Minibinder variants against a Uma2 family endonuclease

The target is a Uma2 family endonuclease from a Terriglobia bacterium.

Target sequence: MSTTALVTSEQYLALPDEFDRSGNRIKDELIGGEIVRMALPSNRHDRIKNLINQLLILYLASHQELGLESLVEMGAEVTKHDVFVPNVSVVKHDRQTSEARVFQGAPDLAIEVVSPSDSASHLKAKVDAYLKNGSQTVWVVYPDTRSVVVHSGDSAREFKADQKIEDPLLPDFFTPVSTFFNLT

Starting binder sequence: PLEGETEEEQRERHRRWRRRLGRMETFPEYKRELDRILERYGDDPEDRRVLRGIYIDWIHRYNAAQQ

Computed backbone of the complex, before any changes:
Amino acid sequence: MSTTALVTSEQYLALPDEFDRSGNRIKDELIGGEIVRMALPSNRHDRIKNLINQLLILYLASHQELGLESLVEMGAEVTKHDVFVPNVSVVKHDRQTSEARVFQGAPDLAIEVVSPSDSASHLKAKVDAYLKNGSQTVWVVYPDTRSVVVHSGDSAREFKADQKIEDPLLPDFFTPVSTFFNLT
Amino acid sequence: PLEGETEEEQRERHRRWRRRLGRMETFPEYKRELDRILERYGDDPEDRRVLRGIYIDWIHRYNAAQQ
Repeated sequence: MSTTALVTSEQYLALPDEFDRSGNRIKDELIGGEIVRMALPSNRHDRIKNLINQLLILYLASHQELGLESLVEMGAEVTKHDVFVPNVSVVKHDRQTSEARVFQGAPDLAIEVVSPSDSASHLKAKVDAYLKNGSQTVWVVYPDTRSVVVHSGDSAREFKADQKIEDPLLPDFFTPVSTFFNLT
Repeated sequence: PLEGETEEEQRERHRRWRRRLGRMETFPEYKRELDRILERYGDDPEDRRVLRGIYIDWIHRYNAAQQ
């Protein structure tokens, strides 16, 4: 029997924004009805996120038949109790129809770059929620080991730095995982 | 804080918000009042932090009462 009163997406999205001393909006997510504050990302994490998005933009520019686009830090209302902000997401163009503050539903691909402050249980809950609610795949990117785990349905496949990532949503993307961490 | 306001006056304003918002019985009612307050006071970071805390407390009480 649950004794926890779960926060809904509607309640969460009405939350007043909070700002730090530098004027940056303090970010949070709604995970399983719990409001979870996100730590400020490191420079390293931001650069990995940006590099992944740049690689996706280049790939998608040469694969326009797929009808996909990448989004950076776009919030997604995945369920009534889940509002996530994947570091990068990939969505079909025809899903861009709302004036809403957040994307409706799980993206076709969600990409999460792990930081030291992430809870393993929250990460698992997000991956499960994405896949259950429409994501074809979810990438979990591990900067410390320079690896990516691609989750799909009930399976997961790890790609190490010297391997080329594979995702059925992105045919022929075949990018060496090490490329995501090439920070100069 | 507001121009010319003392710390005690600021705390009293925050107490008034807590009392008024705490009496709201539905989410639409709460949201209307919160939006009205934010229109007037939404530029001060301390006010936003306080209003955020009051709202989180209200959500928990409201949701618990629905069970």

None of these binders has been made or assayed; all structures and binding effects are predictions.

In simulations of the complex, the Y62Q variant binds less favorably than the starting design. Tyr62, on the binder's third helix, only grazes the target's Gln11, and a glutamine there makes no lasting contact with the target. So small a contact hardly explains the loss, and the ring may also help support the binder's own structure. The starting sequence remains the working design.

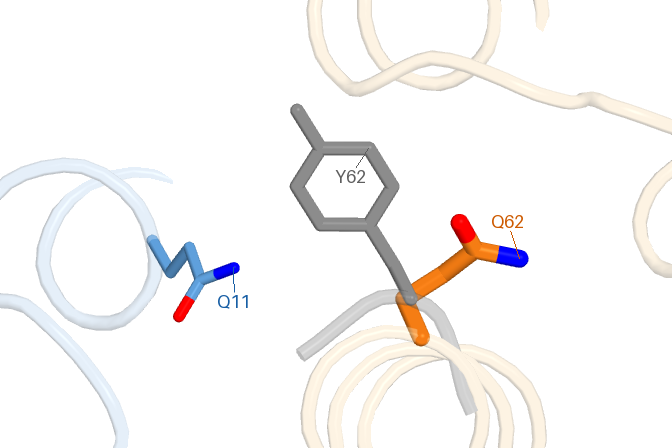
Y62Q beside the target's Gln11, with the old side chain in gray, the new one in orange and target residues in blue. Each close-up shows one of several predicted models, with close polar atoms joined by dashes; the description keeps to bonds found in a majority of the models.

N63Q is a probable large impairment to binding. Asn63, on the binder's third helix, rests against the target's Ala5 and forms hydrogen bonds to the backbone of Leu6 and to Gln11. With glutamine, the binder cannot be placed on the target with confidence. Glutamine carries the same amide one carbon farther out, which suggests that these hydrogen bonds depend on the exact reach of asparagine. Asn63 stays.

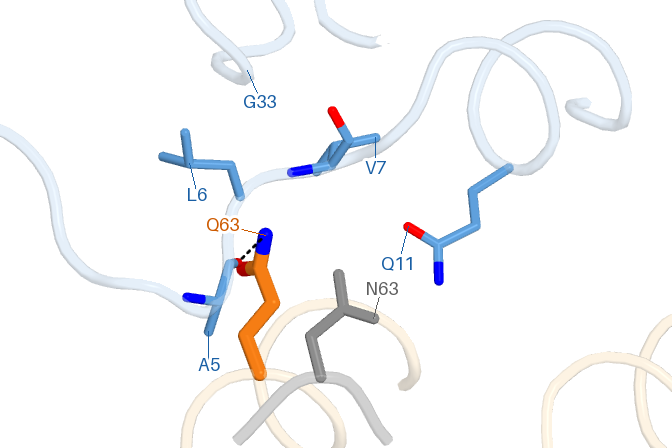
N63Q with the target's Ala5, Leu6, Val7, Gln11 and Gly33.

Once Y55F is introduced, the design is predicted to bind more tightly. Tyr55, on the binder's third helix, lies against the target's Gln11, Ala14 and Leu15 and hydrogen-bonds to the Gln11 backbone. Phenylalanine gives up the Gln11 contacts but still covers Ala14 and Leu15. A hydroxyl must shed water to enter an interface, and beside these nonpolar side chains its hydrogen bond may not repay that cost. Y55F joins the working design.

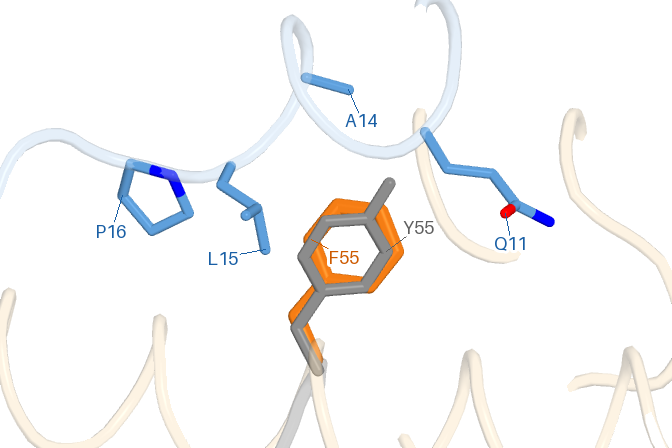
Y55F with the target's Gln11, Ala14, Leu15 and Pro16.

In the modelled complex, the A64E variant binds about as favorably as the working design. Ala64, near the end of the binder's third helix, just brushes the target's Ala5, and glutamate does no more. The position is probably exposed enough for the added charge to stay in water. The change is not kept.

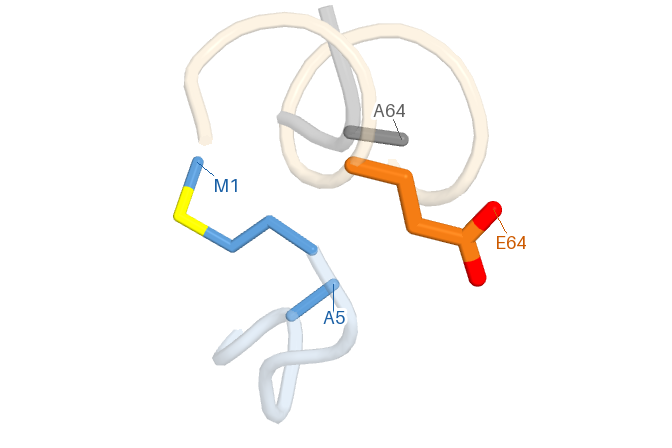
A64E near the target's Met1 and Ala5.

P28E is a probable improvement in binding. The position is on the binder's second helix, and neither proline nor glutamate keeps up any contact with the target, so the contacts do not explain the gain. Glutamate restores the backbone NH that proline lacks and adds a negative charge, either of which might act through the binder's own helix. The working design now carries Y55F and P28E.

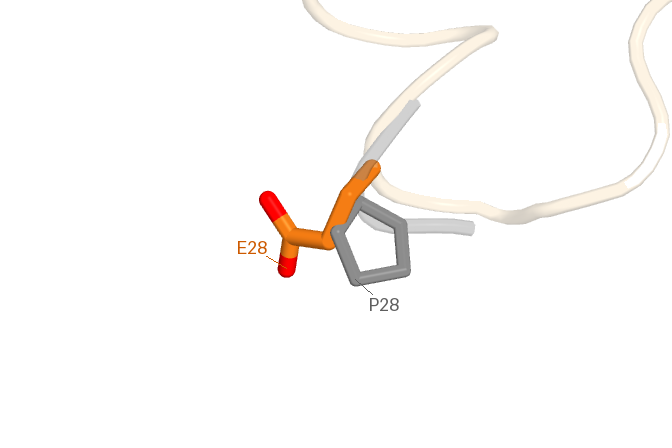
P28E on the binder, with no target residue close enough to be drawn.

With I59A in place, the design is expected to become a much weaker binder. Ile59, on the binder's third helix, fits against the target's Val7 and Gln11, while the alanine variant has no reliable bound arrangement. Cutting the side chain back to a methyl group probably leaves a gap between the patches held by the binder's Phe55 and Asn63. Ile59 stays.

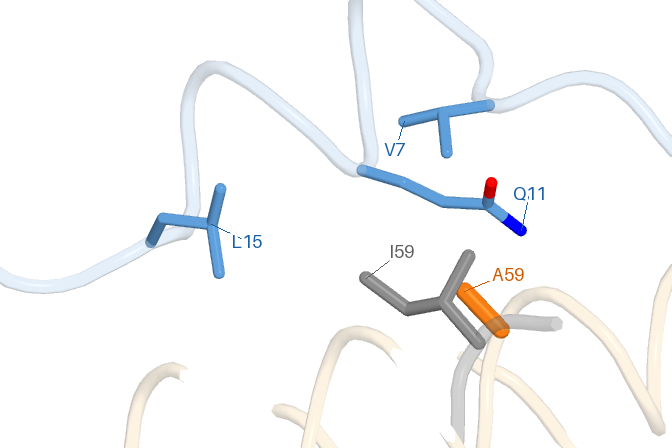
I59A with the target's Val7, Gln11 and Leu15.

In simulations, the I59H variant binds far less favorably than the working design. Where isoleucine meets the target's Val7 and Gln11, histidine leaves the placement of the whole binder uncertain. Bulk alone therefore seems insufficient. A flat, polar ring that needs hydrogen-bond partners is probably a poor substitute for a branched hydrocarbon next to a valine. The change is dropped.

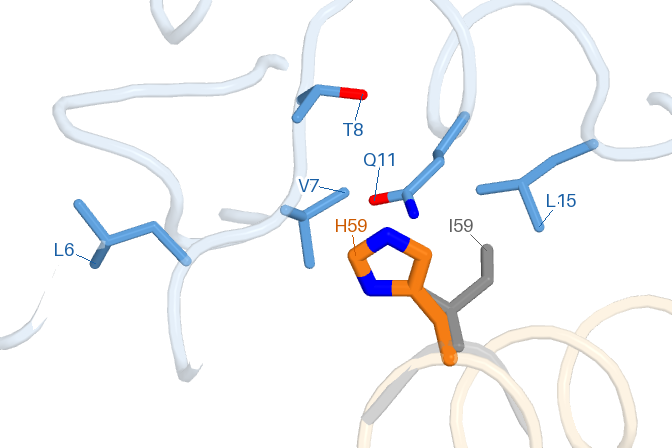
I59H laid onto the earlier design's pose, with the target's Leu6, Val7, Thr8, Gln11 and Leu15.

Q67N is a probable wash for binding. Gln67, the last residue of the binder, sits in a loop and makes glancing contact with the target's Thr4. The shorter asparagine makes an equally faint contact with the target's Ser2. Chain ends are often mobile, which may be why amide reach matters so much less here than at binder position 63. The working design keeps Gln67.

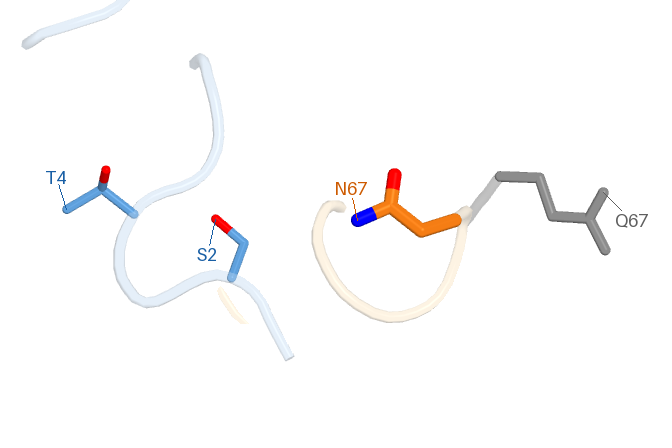
Q67N near the target's Ser2 and Thr4.

Once K31M is introduced, predicted binding is neither appreciably tighter nor weaker. Lys31, on the binder's second helix, leans on the target's Ala14, and methionine, similarly long but uncharged, does the same. Elsewhere, the binder's Leu34, Leu38 and Arg52 lose their packing against the target's Pro16. Those losses may be minor, or may be offset by removing the charge. The change is not kept.

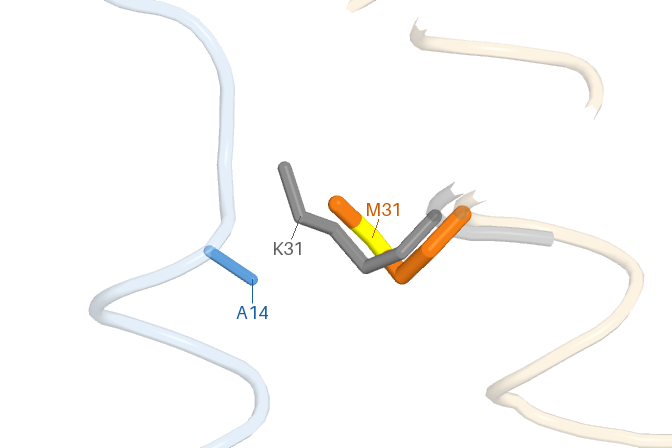
K31M beside the target's Ala14.

In the computed complex, the L51K variant binds far less favorably than the working design. Leu51, on the binder's third helix, only skims the target's Pro16, as does lysine, but the neighboring contacts shift. The binder's Arg48 loses its hydrogen bond to the backbone of the target's Asp17, and Pro16 packs with the binder's Phe55 instead of its Arg52. A new positive charge so near these arginines may unsettle them, and the leucine may also be needed for the binder's internal packing. Leu51 stays.

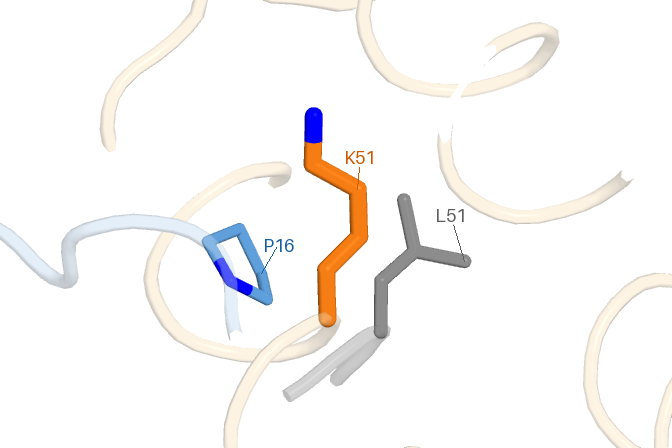
L51K beside the target's Pro16.

I56L is a probable impairment to binding. Ile56, on the binder's third helix, reaches both Leu15 in a target loop and Ile35 in a target strand. Leucine reaches only Leu15, and the binder's Arg49 also stops packing against the target's Glu18. Isoleucine and leucine are the same size but branch at different carbons, so shape appears to decide whether Ile35 is engaged. The working design keeps Ile56.

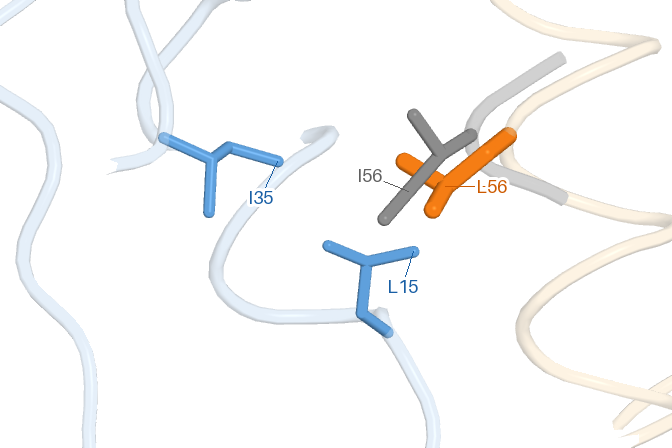
I56L with the target's Leu15 and Ile35.

With F55Y, which restores the starting tyrosine, the design is predicted to become a much weaker binder. The ring stays on the target's Ala14 and Leu15, adds Pro16 and regains the hydrogen bond to the Gln11 backbone. The binder's Arg49 also gains a salt bridge to the target's Glu18, and the binder's Gln67 settles against the target's Thr4. These added contacts do not explain the loss. Its direction agrees with Y55F, however, again suggesting that the hydroxyl costs more than it returns. Phe55 stays.

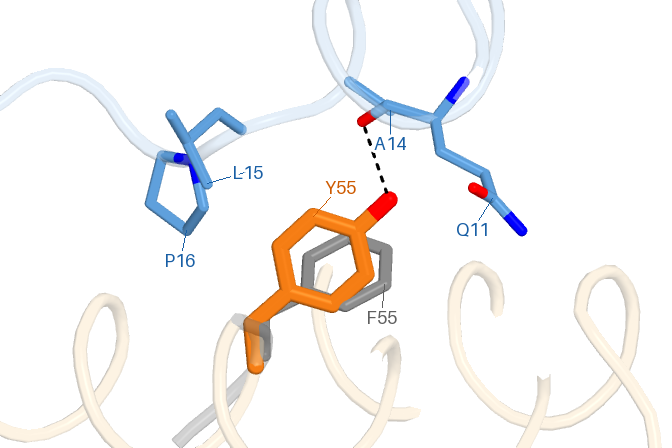
F55Y with the target's Gln11, Ala14, Leu15 and Pro16.

In simulations, the A64V variant binds about as favorably as the working design. The binder's Ala64 now lightly touches the target's Thr4, and valine is just as marginal against Thr3 and Ala5. Since a larger nonpolar group makes no more difference than glutamate does, the position probably lies outside the working part of the interface. The change is not kept.

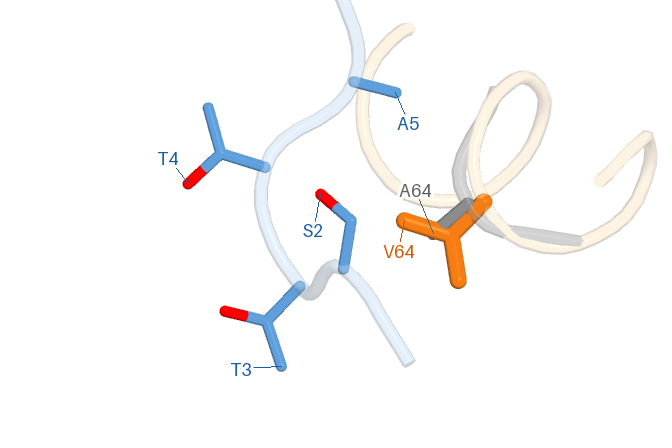
A64V near the target's Ser2, Thr3, Thr4 and Ala5.

Q67H is likely to leave binding about where it is. Glutamine and histidine at the binder's tip both only graze the target's Thr4. Together with Q67N, this suggests that the target distinguishes little among these polar side chains at the end of the binder. Gln67 stays.

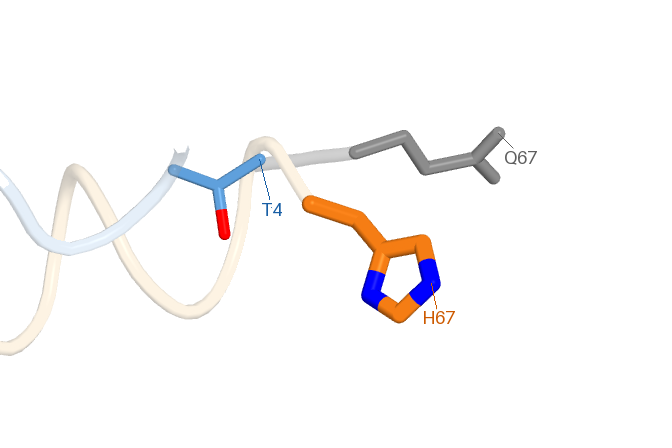
Q67H beside the target's Thr4.

Once K31V is introduced, the design is expected to bind more tightly. The binder's Lys31 packs against the target's Ala14, whereas the shorter valine scarcely reaches it, so direct contact does not account for the gain. Losing the charge is unlikely to be the whole reason, because methionine brings no benefit. A compact side chain may simply fit better as the second helix approaches the target. K31V joins Y55F and P28E in the working design.

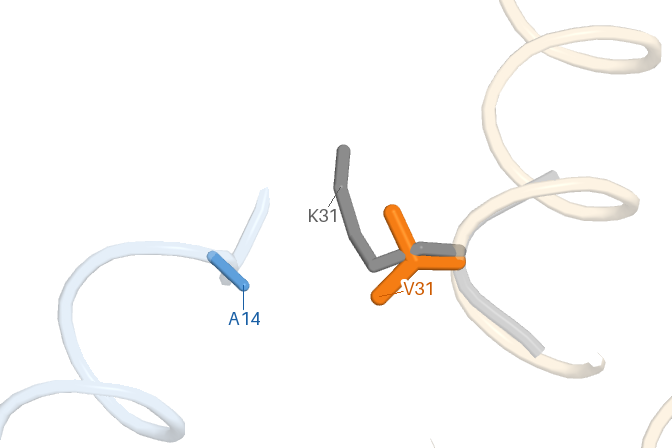
K31V beside the target's Ala14.

Modelled with Val31 now present, the L51K variant binds far less favorably than the working design. The binder's Leu51 still has only a slight contact with the target's Pro16, and this time the lysine variant yields no trustworthy placement. Large losses in both backgrounds suggest that the leucine supports the binding surface, or that a charge is poorly tolerated there. The change is dropped.

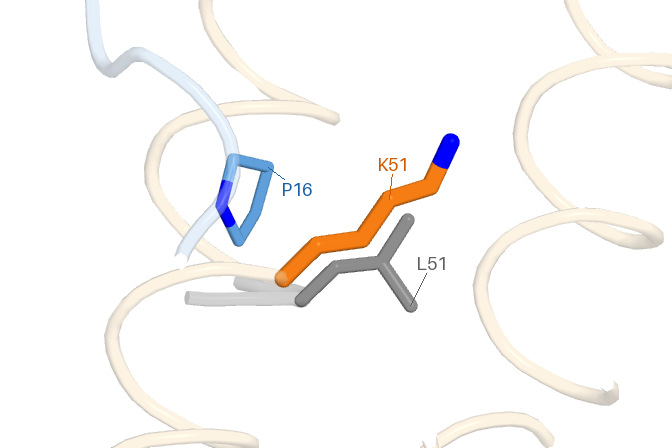
L51K shown with the target's Pro16.

I59M is a probable impairment to binding. Methionine keeps the contacts that the binder's Ile59 makes with the target's Val7 and Gln11, and extends to Leu15 as well. Staying large and nonpolar may be why it costs less than alanine or histidine. It is more flexible than isoleucine, though, and may fit less snugly or give up more freedom on binding. Ile59 stays.

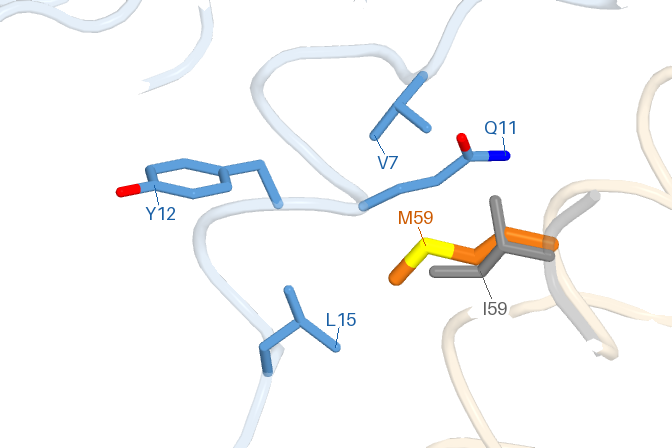
I59M with the target's Val7, Gln11, Tyr12 and Leu15.

The best design overall carries P28E, K31V and Y55F. It is predicted to bind far more favorably than the starting design, and its interface is modelled with confidence.

Final binder sequence: PLEGETEEEQRERHRRWRRRLGRMETFEEYVRELDRILERYGDDPEDRRVLRGIFIDWIHRYNAAQQ

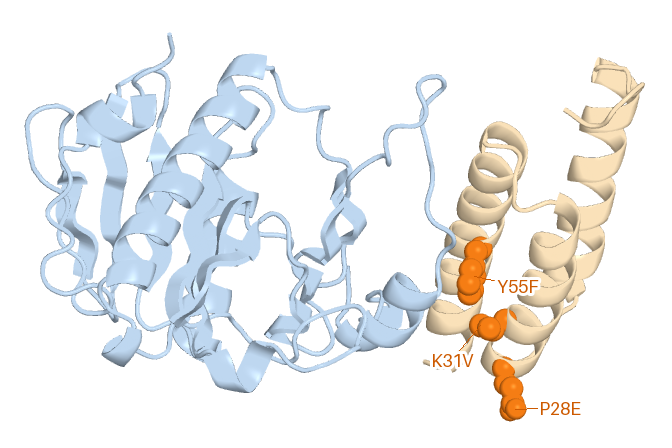
The whole final complex, with the target in pale blue, the binder in pale orange and the side chains that differ from the start as orange spheres.

Against this target, the predictions favor a helix that lays closely fitted side chains along the target's N-terminal region. Binder position 55 does better with an aromatic ring lacking a hydroxyl, set on the target's Ala14 and Leu15. Isoleucine is preferred at 56, where it spans the target's Leu15 and Ile35, and at 59, where it meets Val7 and Gln11. Position 63 favors the short amide of asparagine, bonded to the target's Leu6 backbone and Gln11.

Other modelled contacts come from residues that no variant changes, so their importance is less certain. The binder's Arg52 forms salt bridges with the target's Glu18 and Asp28 and a hydrogen bond to the Pro16 backbone. The binder's Arg48 and Arg49 engage the target loop from Asp17 to Phe19. On the binder's second helix, Phe27 covers the target's Glu10, Gln11 and Ala14, while Leu34 and Leu38 meet the target's Pro16.

Around these contacts, the predictions favor leucine at binder position 51, valine at 31 and glutamate over proline at 28, and are indifferent to the changes tried at 64 and 67. They disfavor lysine at 51, tyrosine at 55, leucine at 56, a small, polar or flexible side chain at 59, glutamine in place of Tyr62 and a longer amide at 63. Extra contacts alone are a poor guide to predicted binding here, where the shape and polarity of each side chain appear to matter more.